Nanobody variants against LSm3

The target is U6 snRNA-associated Sm-like protein LSm3.

Target sequence: MADDGEQAPTTAVEEPLDLVRLSLDEKIYVKMRNERELRGRLHAYDQHLNMILGDVEETVTSVEIDEETYEEVYKSTKRSIPMLFVRGDGVILVSPPVRGTN

Starting nanobody, numbered sequentially along the chain: QVQLVETGGGLVQPGGSLRLSCTASGFTFSDYFMNWVRQAPGKGLEWLSGIWSNSDTKYYVDSVKGRFTISRDNAKNTLYLQMNSLQPDDTAVYFCARGDYDDDLGYTIMKYWGQGTQVTVSS

A model of the two together, with the target as the first chain:
């Protein structure tokens, strides 16, 4: 009867890669070492976090100081990439995107 | 200009084997990371395997490890996929794709694709 999706314990997430495995064919967020963020569909991964992403939105963020106001100004550049291969040694963080998360 | 042409697809019975070829032209083939990607009917793209320009570095998705072997012959500008122990869920259009590595980005974008070759596994 109680099939309402009430938070039953997640199936045995025992290793960090279990969360990545559960994200297969779903949206995933990848933070790269070079000030780049990738949001896309996870097609494949391996134990070294080498990943194949599809339908990717790449965001590159830089910070500049406004010389008149001395405030930090954040600038972002976005582009769409149909499919890419990410080397695991460049990855800082991987997580599923969550609705409402900044 | 940049062209990738896949051949070798066809109809095969379960348990059978096929060898796909992808012939490249319009660029220096030996400089590029090359990939096989498939698309089953009504499904999205599934990356299968990639091979780095030095031919010693190969990557496979788990579902094909042990059954599929990627290789390349840089002298013939040709990428290969040997597919063994084929099953009905291997039925798909198989594409080769050129990975364009960018030193500034730290990742490889699959920008150029072939037209695909159909592989059908059925009794």

Every structure and binding outcome here comes from computation, with nothing measured.

1. Problem: Binder L105, in CDR3, rests on target R36 and R79 and makes a backbone hydrogen bond to target N34. Binder M110 touches target M83 and pairs with its backbone. What do L105W and M110L do?
Solution: Predicted binding is essentially unchanged, so the starting design remains the parent, the best design so far. L110 keeps the contacts of methionine, while W105 touches both arginines but loses the hydrogen bond. Both positions seem to tolerate another hydrophobic residue in this setting.

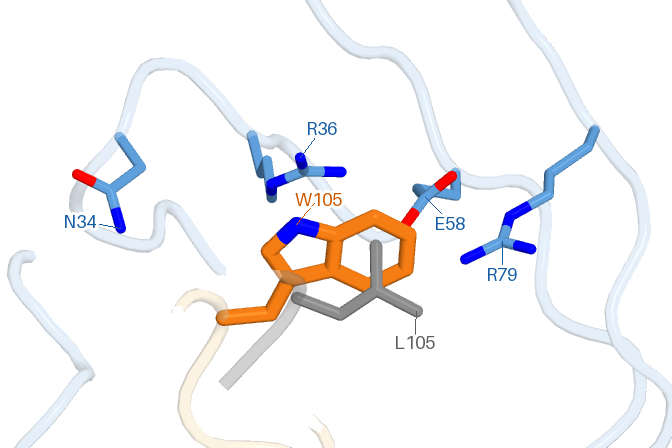
L105W beside target N34, R36, E58 and R79, with the old side chain gray, the new one orange and target residues blue. In every panel, a dashed line is a polar contact in that particular model; the discussion ignores those that don't recur across predictions.

2. Problem: In CDR2, binder Y59 lies against target F85. How does Y59R fare?
Solution: The mutant is predicted to bind about as well as the parent and is set aside. R59 trades the aromatic contact for a salt bridge with target D46, perhaps an even exchange.

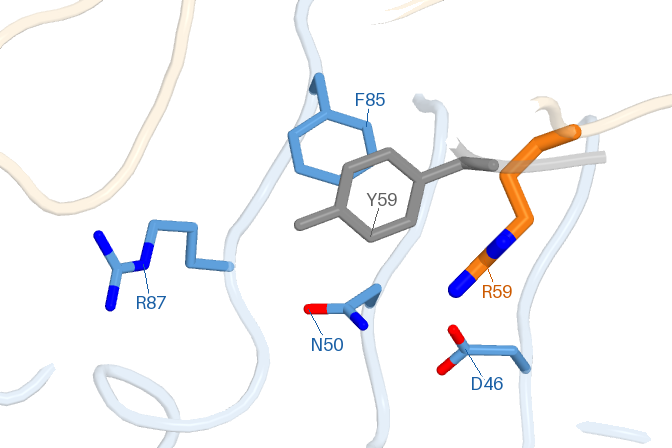
Y59R with target D46, N50, F85 and R87.

3. Problem: Binder Y107, in CDR3, contacts target R36, L38 and L84 and hydrogen-bonds to target E58. Nearby, binder I109 touches target I81. What follows from Y107R with I109F?
Solution: The pair is expected to reduce affinity, and the parent stays. The mutant cannot be placed reliably on the target. Arginine may suit the two leucines poorly, but the changes cannot be judged separately.

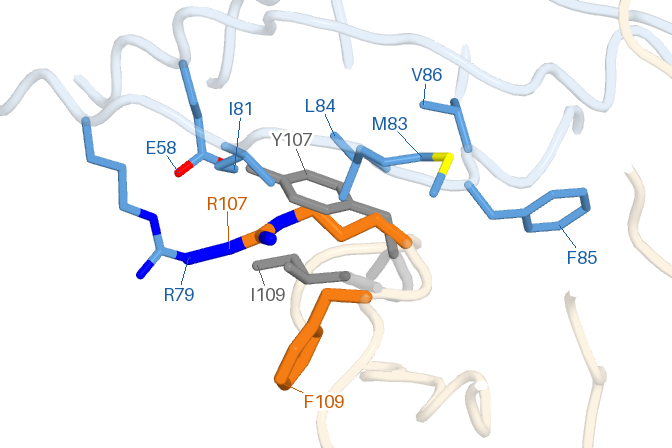
Y107R and I109F near target E58, R79, I81 and L84.

4. Problem: What if I109F, beside target I81, comes with Y107L, which puts a hydrophobic side chain where tyrosine meets target L38, E58 and L84?
Solution: This mutant is predicted to bind worse and is dropped. Its contacts are uncertain. Leucine cannot supply the hydrogen bond of the tyrosine hydroxyl, although the bulkier F109 could also be responsible.

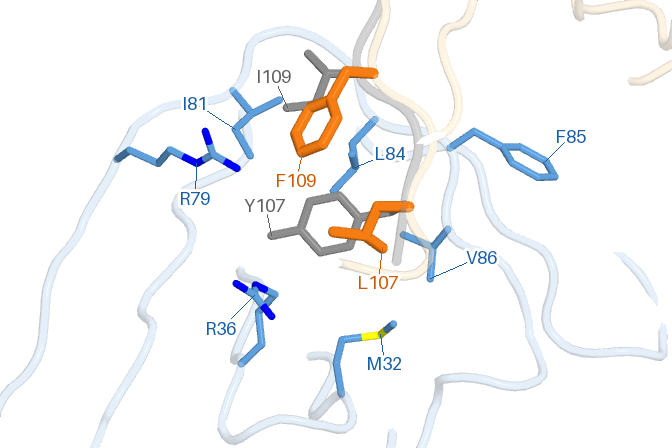
Y107L and I109F near target R36, R79, I81 and L84.

5. Problem: In CDR3, binder D104 only grazes target N34 and R36, while binder T108 lies against target F85 and pairs with its backbone. What is the effect of D104S with T108D?
Solution: Predicted binding is improved, and this mutant becomes the parent. S104 makes a backbone hydrogen bond to target N34. D108 keeps the contacts of threonine and adds a salt bridge to target R87, which binder W52 now touches too. Pairing an acid with this loop arginine is a plausible reason, though neither change is tested alone.

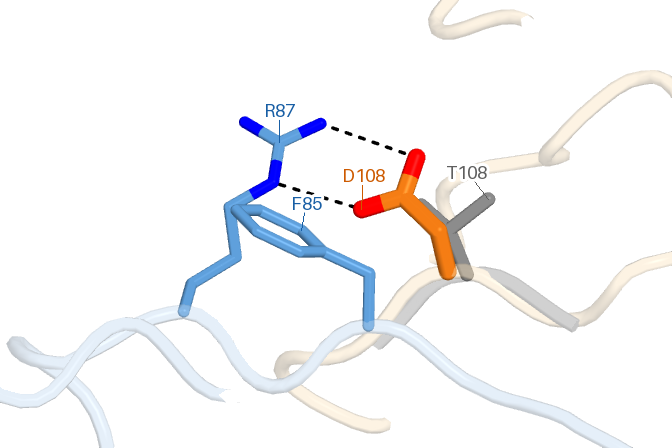
T108D with target F85 and R87.

6. Problem: In the new parent's CDR2, W52 leans on target F85 and R87. Binder Y59 touches target F85 and D46, hydrogen-bonding to the latter. How do W52T and Y59Q affect binding?
Solution: They are predicted to weaken binding greatly and are not kept. No dependable model of the complex emerges. Removing two aromatic rings probably strips away much of the packing around target F85.

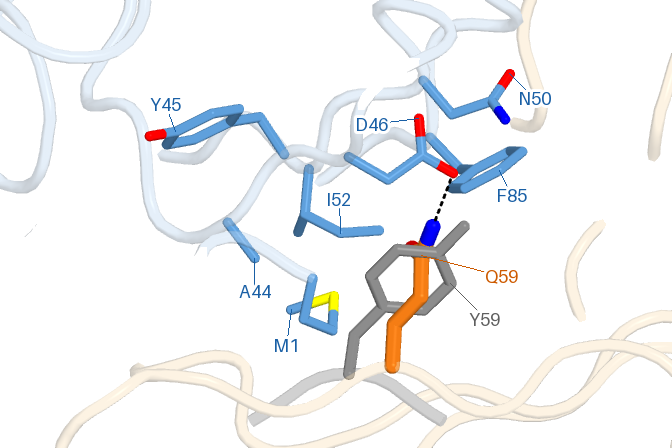
Y59Q near target D46, N50, I52 and F85.

7. Problem: Binder Y107 now sits against target L38, L84 and V86, still hydrogen-bonded to target E58. What does Y107I do alone?
Solution: Predicted binding is reduced, so tyrosine stays. The new contacts cannot be assigned, but hydrophobicity alone appears insufficient here: isoleucine has neither the reach of the ring nor its hydroxyl.

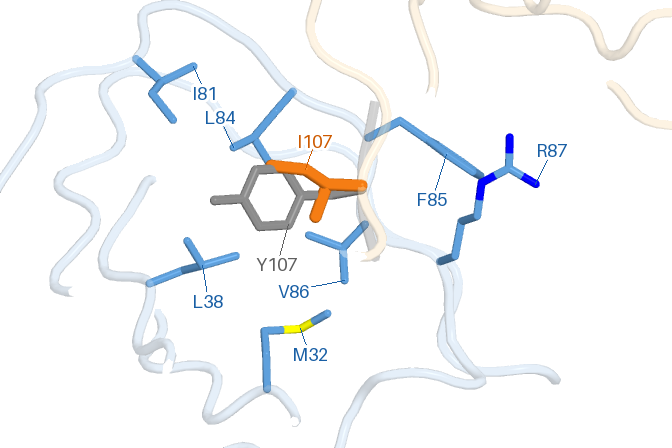
Y107I among target M32, L38, L84 and V86.

8. Problem: Binder F33, in CDR1, contacts target I52 and F85, and binder I109 contacts target I81. What happens with F33N and I109L?
Solution: The mutant is predicted to bind worse and is discarded. Its placement on the target is unclear. A small polar asparagine is probably a poor partner for two hydrophobic residues, though the altered branching at binder position 109 may matter too.

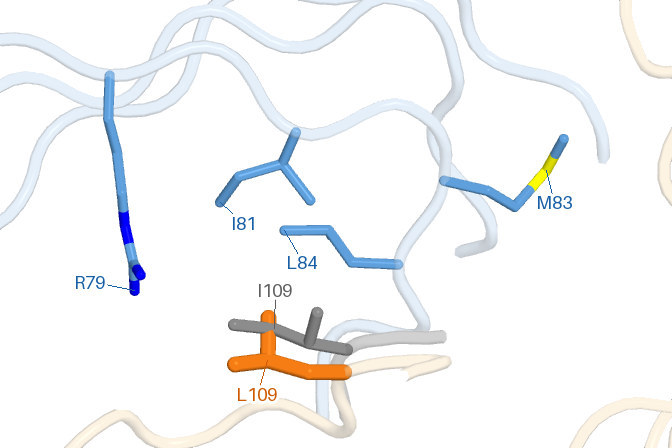
I109L with target R79, I81, M83 and L84.

9. Problem: Y107W enlarges the binder ring that meets target L38, L84 and V86 and bonds to target E58. How does it compare with the parent?
Solution: It is expected to reduce affinity sharply and is rejected. With no trustworthy structure, the reason is conjecture: tryptophan may be too wide, or its ring NH badly placed for the glutamate.

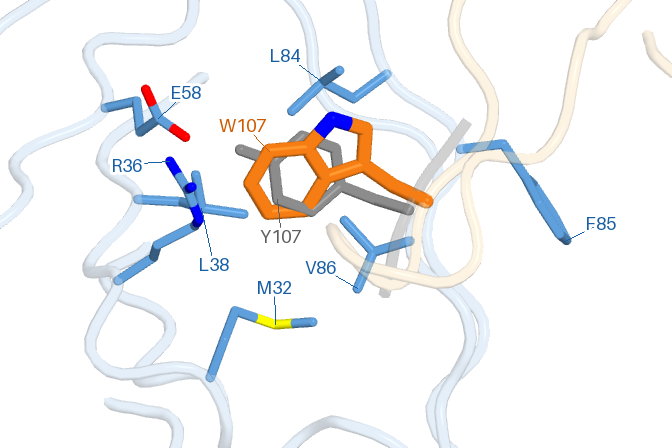
Y107W among target L38, E58, L84 and V86.

10. Problem: Binder Y107 hydrogen-bonds to target E58, and binder D108 forms a salt bridge with target R87. What comes of Y107R with D108T?
Solution: Predicted binding is greatly reduced, leaving the parent in place. The bound arrangement is unresolved. Losing both the ring and the neighbouring negative charge probably contributes, in unknown shares.

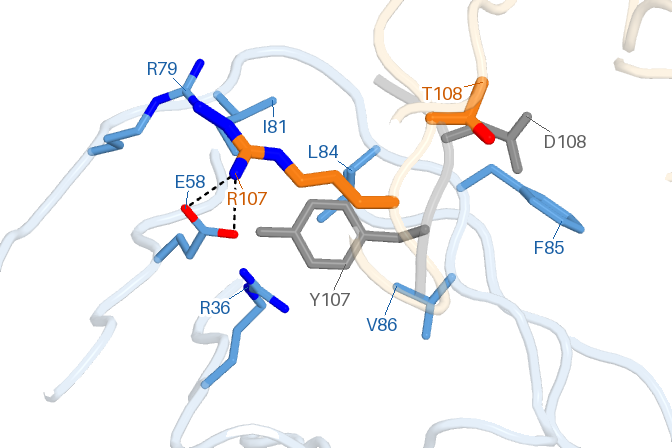
Y107R and D108T near target R36, E58, L84 and F85.

11. Problem: In the parent, binder L105 touches only target R36. What does trimming it with L105A do?
Solution: The change is predicted to strengthen binding and is carried forward. A105 still touches target R36, while binder W52 loses its contact with target R87. These contacts do not explain the gain, but the longer side chain seems unnecessary.

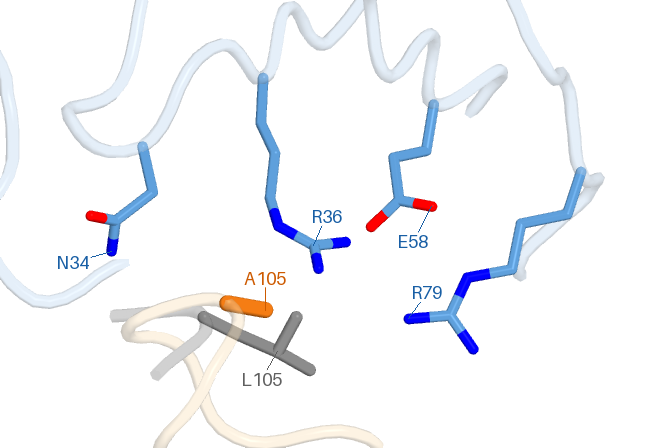
L105A beside target N34, R36, E58 and R79.

12. Problem: Binder S104 makes backbone hydrogen bonds to target N34 and R36, and binder I109 rests on target I81. How do S104W and I109E fare together?
Solution: They are expected to enhance affinity, and the mutant becomes the parent. W104 keeps only the bond to target N34 but also lies against that residue. E109 touches target I81 and L84 and forms a salt bridge with target R79. Binder Y107 gains packing on target E58 and a hydrogen bond to target R79, and binder W52 regains target R87. Glutamate plausibly suits a hydrophobic patch edged by a positive charge, although W104 may share the credit.

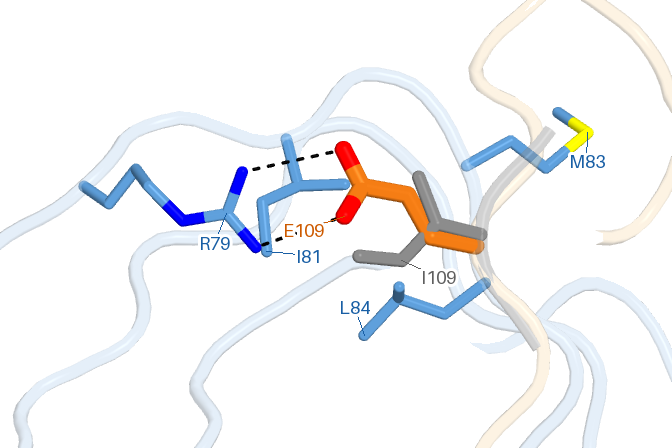
I109E with target R79, I81, M83 and L84.

13. Problem: Binder W52 again spans target F85 and R87. What is the result of W52V?
Solution: The mutant is predicted to bind worse, so tryptophan is retained. V52 makes no consistent contact with the target. It is probably too short to reach the aromatic ring and arginine that a broad indole can cover.

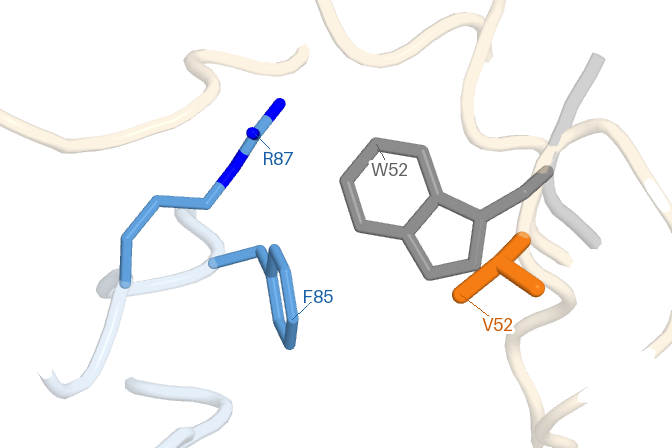
W52V with target F85 and R87.

14. Problem: Binder F33 touches target F85, while binder E109 pairs with target R79 and lies along target I81 and L84. What do F33V and E109A do?
Solution: Predicted binding is reduced by a wide margin, and neither is kept. V33 still reaches target F85, but A109 loses the salt bridge and only brushes target I81, M83 and L84. Binder W52 also slips off target R87. The contacts point toward the missing glutamate, without excluding a cost from valine.

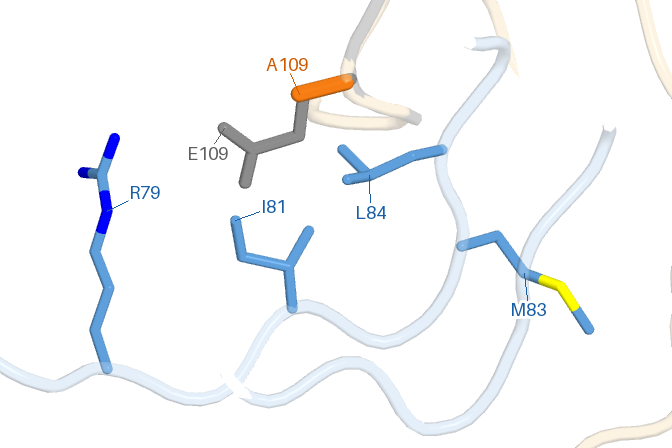
E109A with target R79, I81, M83 and L84.

15. Problem: In CDR3, binder Y101 leans on target R87. Binder Y107 contacts target L38, E58, L84 and V86, with hydrogen bonds to target E58 and R79. What follows from Y101Q with Y107D?
Solution: The pair is predicted to weaken binding severely and is dropped. Q101 scarcely reaches target R87. D107 forms a salt bridge with target R36 but keeps only target L84 among its former partners. Binder W52 and A105 lose their contacts with target R87 and R36, respectively. One new charge pair apparently cannot repay so much lost packing and hydrogen bonding.

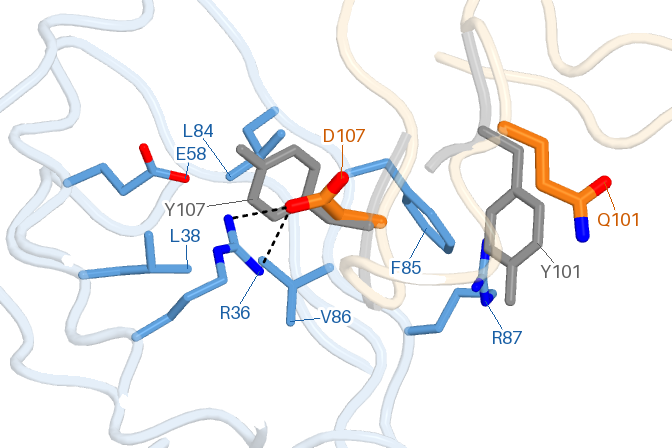
Y107D and Y101Q near target R36, E58, L84 and R87.

16. Problem: F33Y adds a hydroxyl to the binder ring beside target F85, and Y107L removes the one bonded to target E58 and R79, along with its ring. How does this mutant compare?
Solution: It is predicted to bind far worse, and the parent stands. Y33 keeps its contact. L107 touches target L84 and V86 but loses target L38 and both hydrogen bonds, and binder V37, in the framework, parts from target M83. Leucine is the likelier cause, though it is not isolated here.

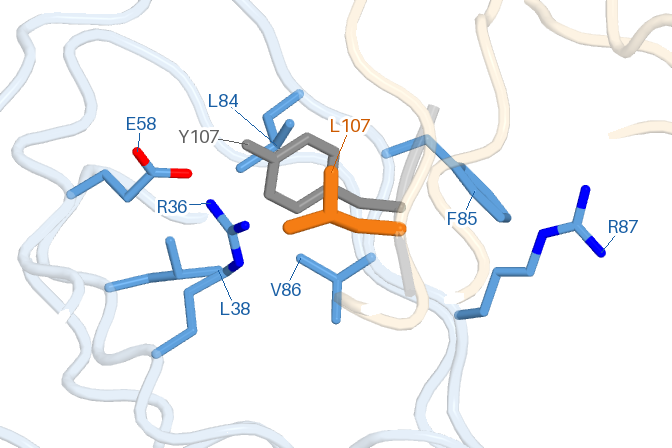
Y107L among target L38, E58, L84 and V86.

17. Problem: Binder A105 sits against target R36. What does A105W do in this parent?
Solution: A large reduction in affinity is expected, so alanine stays. W105 touches the same arginine, while binder Y107 gains a hydrogen bond to it and loses packing on target E58. These shifts hardly explain so large a loss. Tryptophan is tolerated here in the first mutant, so its cost may depend on the surrounding loop, which now includes the bulky W104.

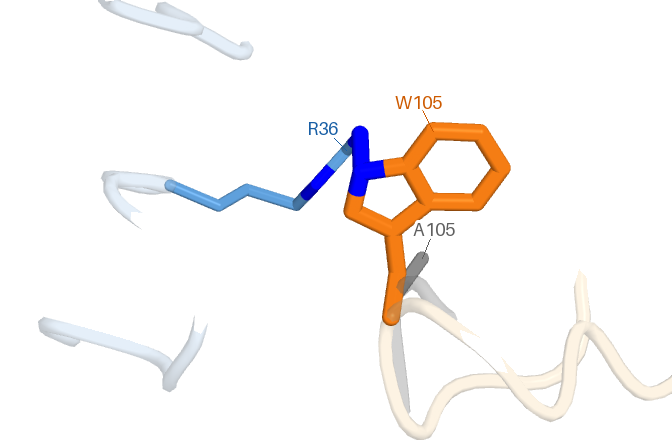
A105W beside target R36.

18. Problem: Binder W52 and Y101 both contact target R87, and W52 also meets target F85. What happens with W52Y and Y101D?
Solution: Predicted binding is much reduced, and the mutant is set aside. Y52 touches only target F85, and D101 has no lasting target contact. Binder D103 and A105 gain backbone hydrogen bonds to target R87 and N34, respectively, but binder W104, D108 and E109 each lose some packing. Aromatic cover for target R87 may be worth more than another nearby acid.

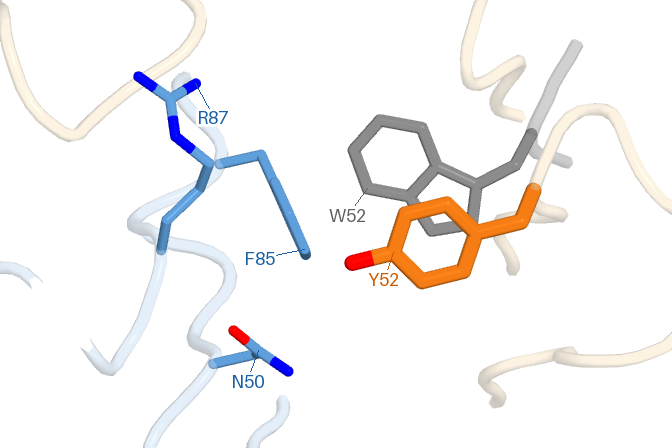
W52Y with target N50, F85 and R87.

The best design overall is mutant 12. It carries D104W, L105A, T108D and I109E relative to the start and is predicted to bind far better, with a confidently modelled interface.

Final sequence: QVQLVETGGGLVQPGGSLRLSCTASGFTFSDYFMNWVRQAPGKGLEWLSGIWSNSDTKYYVDSVKGRFTISRDNAKNTLYLQMNSLQPDDTAVYFCARGDYDDWAGYDEMKYWGQGTQVTVSS

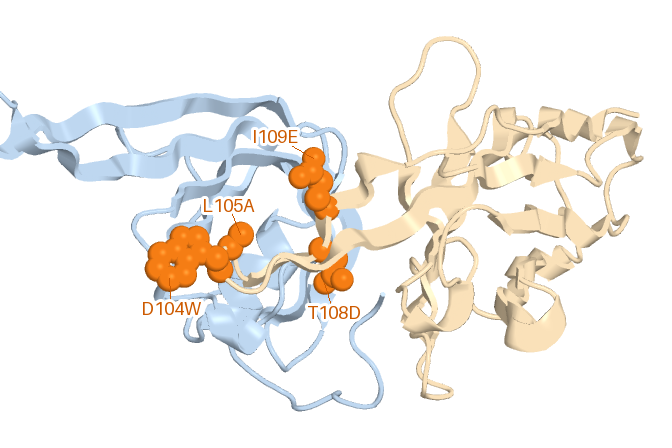
The whole final complex, with the target pale blue, the binder pale orange and the side chains that differ from the start as orange spheres.

Against LSm3, the predictions favor a CDR3 that runs along a target strand and into the following loop, with binder M110, D108 and G106 pairing backbone to backbone with target M83, F85 and R87. Tyrosine at binder position 107 is the clearest preference, offering a ring to target L38, L84 and V86 and hydrogen bonds to target E58 and R79. Acids at binder positions 108 and 109 complement target R87 and R79, and binder W104 covers target N34, though each enters alongside another change. Beside W104, position 105 does better small.

The predictions also favor aromatic binder residues F33, W52 and Y101 around target F85 and R87. The hydrophobic framework residues V37, W47 and W113, never varied here, rest on target M83. They disfavor replacing binder Y107, shrinking W52, placing tryptophans at both 104 and 105, and giving up broad aromatic packing for a small polar or charged side chain.